Q: What is the target, and where does the binder sit?

A: It is ApaG, a Co2+/Mg2+ efflux protein from a Planctomycetota bacterium. A 72-residue minibinder lies across its strands and neighbouring loops. Nothing here is measured: structures and binding effects are all predictions.

Q: The target sequence is: MGLRVRAEAQYLAGESDPNRDRFFFVYRIRIENSGSVAAKLLSRRWMILDANNRREEVVGEGVVGKQPVLAPGGIFEYISYCPLRTSWGTMEGAYSFASAEGGDFQVQVGRFYLVPEGGNQIVRESRRA

The starting binder, our first parent sequence, is: NKKEKEKEYKEFLKKMKKIQKEAKKEGLNLDDDEDFIKSIFESFDIEEYKWMLDAVERAMLRIVKQHVEEKQ

Folding the sequences together gives this model.
């Protein structure tokens, strides 16, 4: 019981330029607290891999300039982006939270695909301490 | 040139804040992902950096437009 994270990616052809190896993706994140204890989102970490297995890591405090508090039953959604040098790649990572009952924990976000013809990736993570 | 990229970044932030404000009125949280932009500052040349900033701006405007149209 705890935080659930869903990730969904969309290719934006109009903002991409495949002839110059520029592939633009957006991704939508939905975080739902299905547990009974409020949690504050502290930070995020993303590992991005392109089709040539080149890696990039992004680490930062909060999301969208905020550290939202998710009450029981609460939902927080946001949209971000991921440009690639190859026509496809993957993202995976984790969110760190502070429990209202004390202590920090992470919620893993499993690998989801960034693909040109609309890959729909839904990732559900269980809480780990 | 670092100074040129810094200027582009500052202009991007101003434009993005306006877009984020409009998106929030419509119920959308749009990430400018400042940490990601910082992570590529050193590795992208000025042309690629400008391309990325321009693409993000256009993408976010498109997402807001799509959201508004879907509410109708």
């Amino acid at each position: 019981m705890g935080l659930r994270v869903r990730a969904e990616a969309q290719y934006l052809a109009g903002e991409s330029d495949p002839n110059r190896d520029r592939f633009f993706f957006v991704y939508r994140i939905r975080i739902e607290n299905s547990g009974s204890v409020a949690a504050k989102l502290l930070s995020r970490r993303w590992m991005i891999l392109d089709a040539n297995n080149r890696r990039e890591e992004v680490v930062g405090e909060g999301v969208v300039g905020k550290q939202p508090v998710l009450a029981p039953g609460g939902i927080f959604e946001y949209i971000s982006y991921c440009p690639l040098r190859t026509s496809w790649g993957t993202m995976e990572g984790a969110y760190s939270f502070a429990s209202a009952e004390g202590g920090d924990f992470q919620v893993q976000v499993g690998r989801f695909y960034l693909v040109p013809e609309g890959g729909n990736q839904i990732v559900r993570e269980s809480r780990r301490a | 040139n670092k100074k040129e990229k810094e200027k582009e970044y500052k202009e991007f932030l101003k434009k993005m804040k306006k877009i984020q404000k409009e998106a929030k009125k419509e119920g959308l949280n749009l990430d400018d992902d400042e940490d990601f932009i910082k992570s590529i500052f050193e590795s992208f040349d000025i042309e690629e950096y400008k391309w990325m900033l321009d693409a993000v701006e256009r993408a976010m405007l498109r997402i807001v437009k799509q959201h508004v149209e879907e509410k109708q």

In the first trial, where does N29D land relative to that parent?

A: Far below it in predicted binding. Binder loop residue Asn29 rests against target Val64, Phe76 and Tyr78 and hydrogen-bonds to the backbone of target Glu77. Aspartate trades that bond for a salt bridge with target Lys66. Unlike asparagine, its side chain cannot donate a hydrogen bond, which may explain the drop.

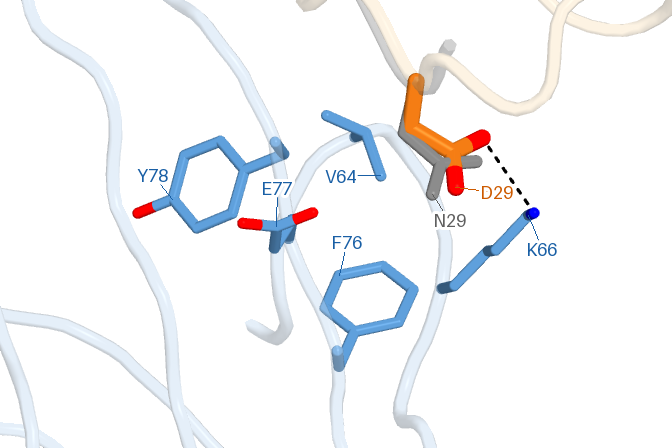
N29D, with the old side chain gray, the new one orange, and target residues including Lys66 and Glu77 blue. The close-ups each come from a single predicted structure, whose polar contacts are dashed; only those that persist from model to model count as bonds in the text.

Q: Does D32V give the target a stronger partner?

A: Yes, a stronger one is predicted, so D32V joins the parent sequence. Either loop residue bonds to target Tyr81 through its backbone. Nearby, binder Asp33 gains hydrogen bonds to target Ser80 and Tyr81, while binder Asp31 switches its bond from target Ser80 to the Val64 backbone. Branched valine may restrict the loop to a better-fitting shape.

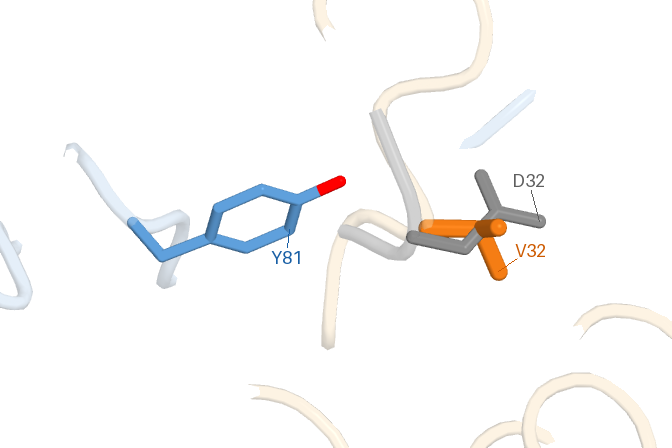
D32V beside target Tyr81.

Q: Does L28A+A55Q+R62I weaken or strengthen the grip?

A: It greatly weakens the modelled grip. Binder position 28 loses a faint contact with target Ile79, Gln55 reaches target Glu15 as well as Phe24, and Ile62 cannot keep arginine's salt bridge to that glutamate. Losing the charge pair plausibly hurts, but no replacement is isolated.

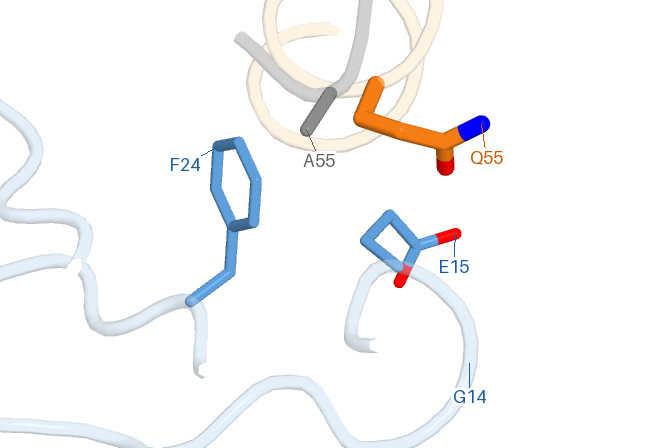
A55Q with target Gly14, Glu15 and Phe24.

Q: Is Q20F+D31N+A55E worse at binding than the parent sequence?

A: Yes, it is predicted to be far worse. Binder position 20 still only grazes target Val64, and Asn31 retains aspartate's contacts. Binder Glu55 puts a charge where alanine meets target Phe24, probably a poor match for an aromatic ring. Binder Asp35 also loses its salt bridge to target Arg44.

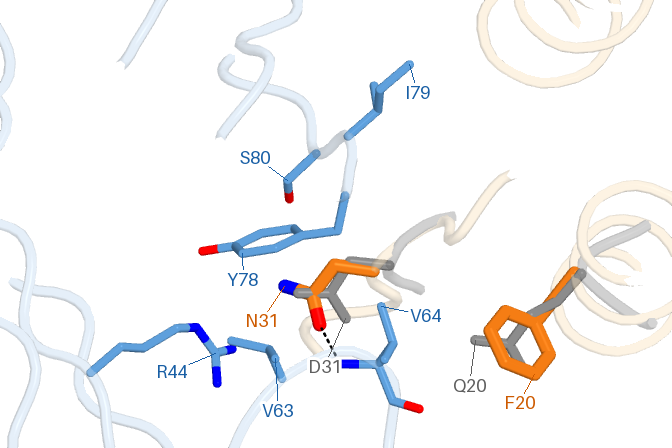
D31N and Q20F with target Arg44, Val64, Ile79 and Ser80.

Q: After N29M+F44E+M52W, does the binder attach better?

A: No, its computed attachment is much poorer. Binder Met29 keeps the hydrophobic contacts but loses the bond to target Glu77. Binder Glu44 gives up phenylalanine's light touch on target Arg85, while Trp52 extends from target Pro83 to Arg22 and Phe24. The missing hydrogen bond is again a suspect.

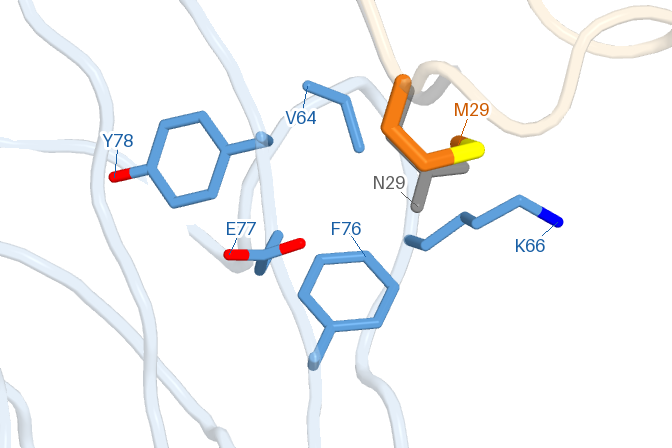
N29M among target Val64, Lys66, Phe76, Glu77 and Tyr78.

Q: Where does D31N+I37Y+E47R land?

A: Far below the parent sequence, by prediction. Binder Asn31 adds a bond to target Ser80, Tyr37 meets target Tyr81 more fully, and position 47 loses slight contact with target Arg22. Binder Asp33 loses its bonds to target Ser80 and Tyr81, suggesting a disturbed loop.

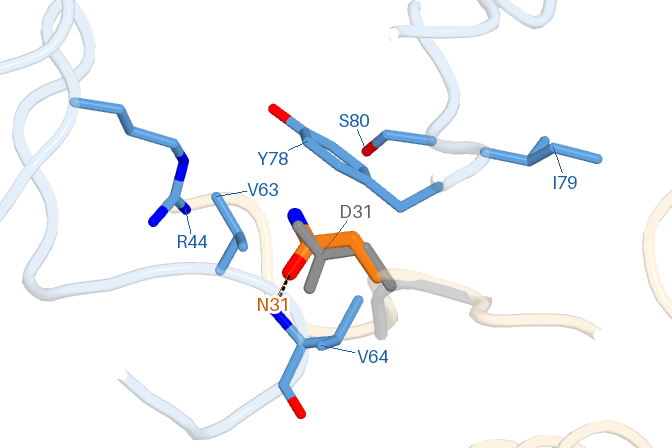
D31N with target Val64, Tyr78, Ile79 and Ser80.

Q: With Val32 now in the binder, does N29D make a stronger partner?

A: No, a weaker one is expected. Binder Asp29 again pairs with target Lys66 and loses the bond to Glu77, this time also leaving target Val64. The salt bridge seems inadequate compensation.

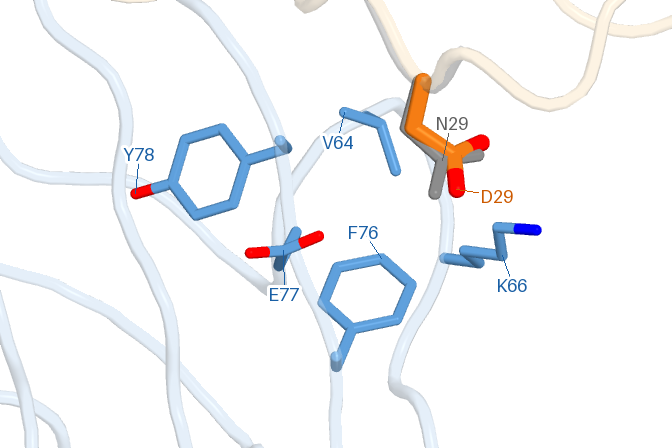
N29D near target Val64, Lys66 and Glu77.

Q: Does E48D loosen or tighten the grip?

A: Neither; the predicted grip is essentially unchanged, and the parent sequence keeps Glu48. This third-helix residue pairs with target Arg85, and aspartate pairs with target Arg22 too. Either acid apparently serves.

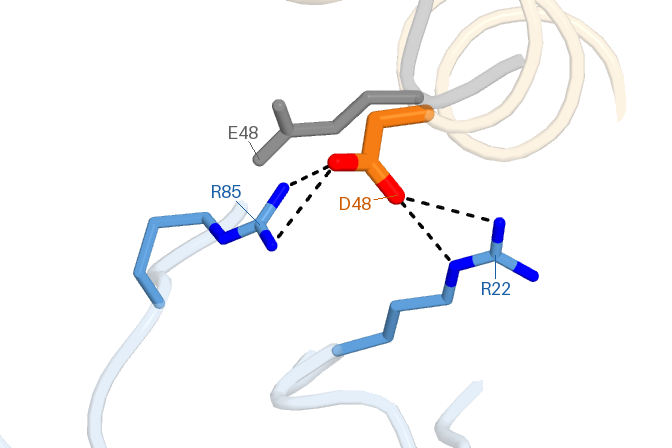
E48D with target Arg22 and Arg85.

Q: Is N29Y+D35Y+F36Y a worse binder?

A: Yes, it is computed to be worse. Binder Tyr29 lacks the bond to target Glu77. In the binder's second helix, Tyr35 forfeits the salt bridge to target Arg44, and Tyr36 loses contact with target Pro83. Any of these losses could contribute.

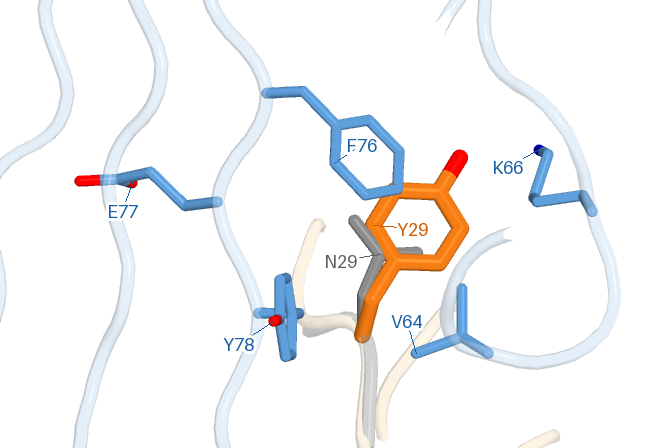
N29Y with target Val64, Phe76, Glu77 and Tyr78.

Q: Does L30I+A55L+M60L improve attachment?

A: No, predicted attachment falls sharply. Binder Ile30 only brushes target Ile79, where leucine sits firmly, and binder Leu60 leaves that residue while keeping target Tyr81. Binder Leu55 adds target Glu15 to its Phe24 contact, and its bulk may displace the helix.

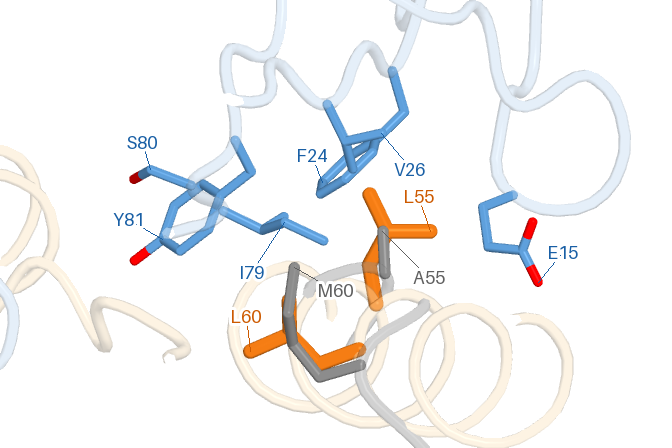
A55L and M60L with target Glu15, Phe24, Ile79 and Tyr81.

Q: Where does L30I alone land?

A: On par in predicted binding, and it is not carried forward. Both side chains lie against target Ile79. The preceding drop therefore probably involves the other replacements or the combination.

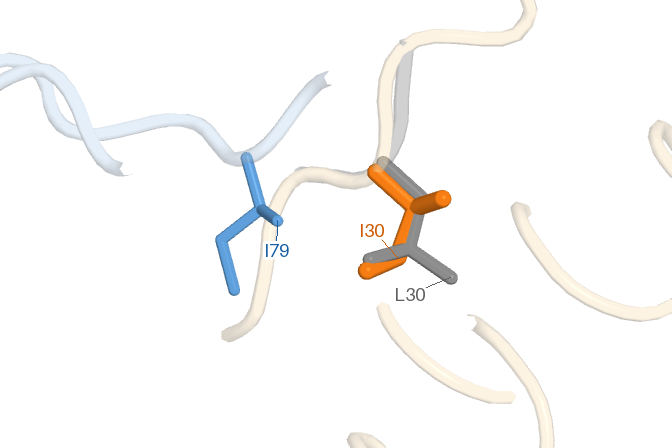
L30I beside target Ile79.

Q: Does R58L give the target a stronger partner?

A: No, the prediction is a weaker one. Binder Arg58, in the third helix, forms a salt bridge with target Glu15. Leucine keeps the contact without the charge, which likely matters, although binder Asp33 also loses hydrogen bonds.

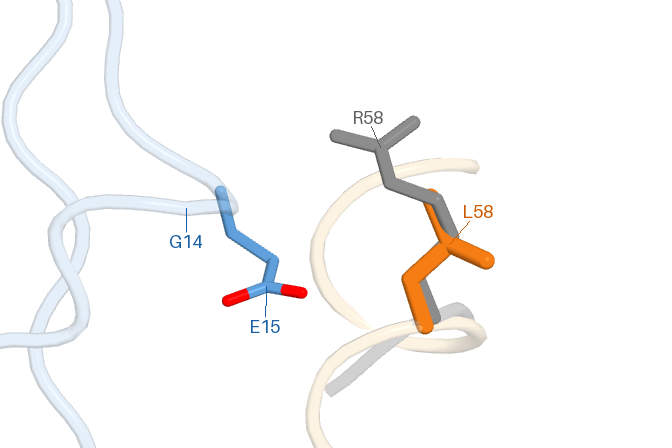
R58L with target Gly14 and Glu15.

Q: Does D31N+D33A+F44M weaken or strengthen the hold?

A: It weakens the modelled hold severely. Binder Ala33 loses aspartate's salt bridge to target Arg44 and its bonds to target Ser80 and Tyr81. Binder Asn31 gains a bond to that serine, and Met44, like phenylalanine, only skims target Arg85. D33A looks costly, but D31N also appears only in poor variants, so the blame is uncertain.

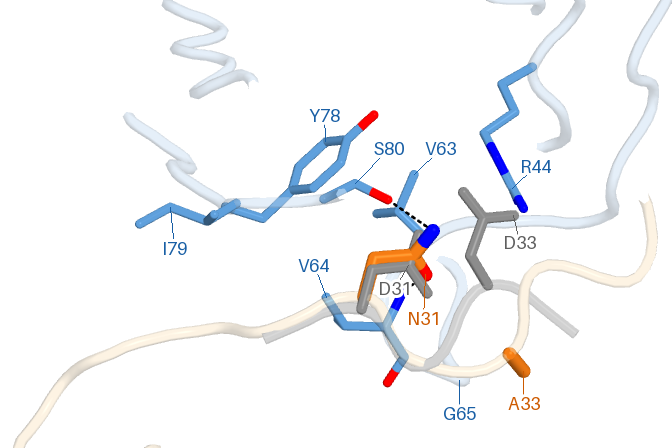
D31N and D33A with target Arg44, Val64 and Ser80.

Q: Is F36L+F44Y+M52F worse at binding?

A: No, it is predicted to be better, and all three enter the parent sequence. Binder Leu36 keeps target Val58 and Tyr81 but leaves Ile48 and Pro83. Binder Tyr44 settles against target Arg85, and Phe52 spreads from target Pro83 to Phe24 and Tyr81. Fuller aromatic packing may explain the gain, though no single replacement can be credited.

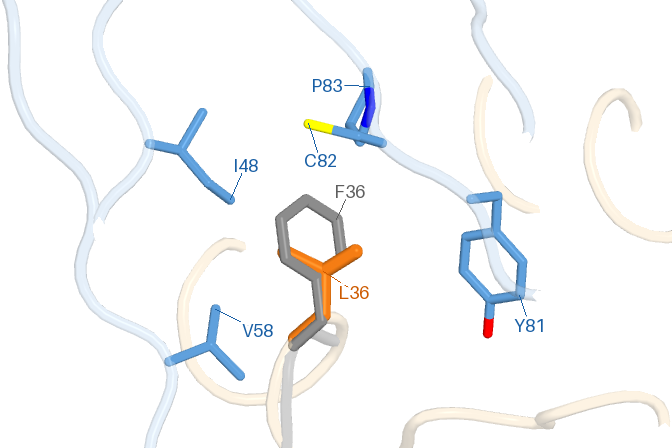
F36L with target Ile48, Val58, Tyr81 and Pro83.

Q: After L30M+D35E+M60T, does it attach better than this new parent?

A: No, far less well in the prediction. Binder Met30 still meets target Ile79, but Glu35 loses the salt bridge to target Arg44 despite keeping its charge, so length may matter. Binder Thr60 exchanges methionine's packing against target Ser80 and Tyr81 for a hydrogen bond to that tyrosine.

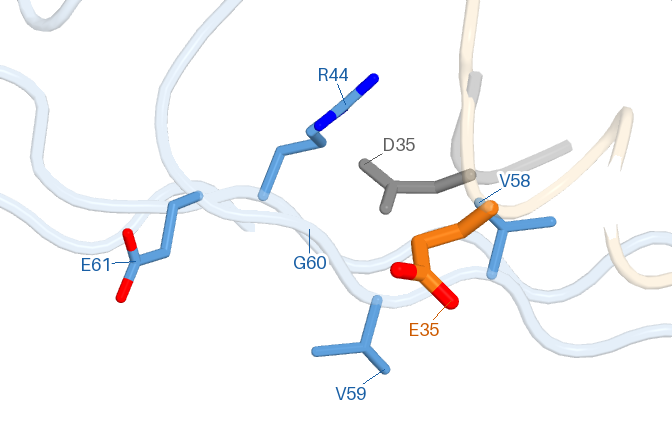
D35E with target Arg44, Val59 and Gly60.

Q: Where does M60F land?

A: Level with the parent sequence in computed binding, so Met60 stays. Phenylalanine keeps contact with target Tyr81 and loses Ser80, suggesting that another large hydrophobic side chain can serve here.

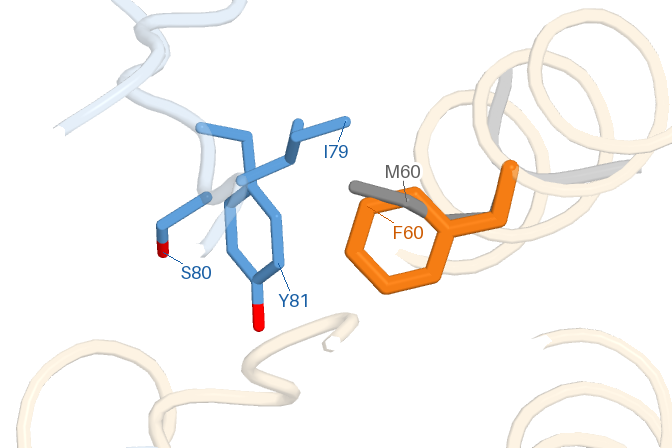
M60F with target Ile79, Ser80 and Tyr81.

Q: Which design is best overall?

A: D32V+F36L+F44Y+M52F, predicted to bind far better than the start, with a confidently modelled interface. Its sequence is: NKKEKEKEYKEFLKKMKKIQKEAKKEGLNLDVDEDLIKSIFESYDIEEYKWFLDAVERAMLRIVKQHVEEKQ

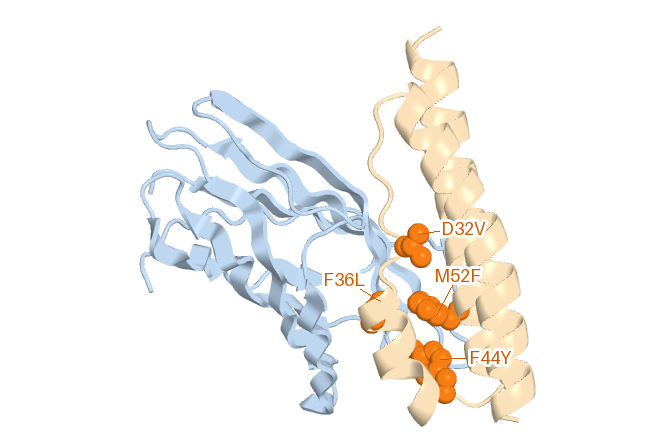
The final complex, with the target pale blue, the binder pale orange and the changed side chains as orange spheres.

Q: What does this target want from a binder?

A: The predictions favor a binder loop that hydrogen-bonds along the target strand from Glu77 to Tyr81, with asparagine at 29, leucine or isoleucine at 30, and valine at 32 between Asp31 and Asp33. They favor hydrophobic cover for target Phe24, Tyr81 and Pro83, supplied by binder Leu36, Trp51, Phe52, Val56 and methionine or phenylalanine at 60. Around that patch, charges are matched: binder Asp33 and Asp35 with target Arg44, binder Arg58 and Arg62 with target Glu15, and an acid at binder 48 with target Arg85, which binder Tyr44 also contacts.

They disfavor replacing binder Asn29 or removing those charge pairs. Enlarging binder Ala55 or changing Asp31 to asparagine also looks risky, though, as with most of the charge pairs, that evidence comes only from combined replacements.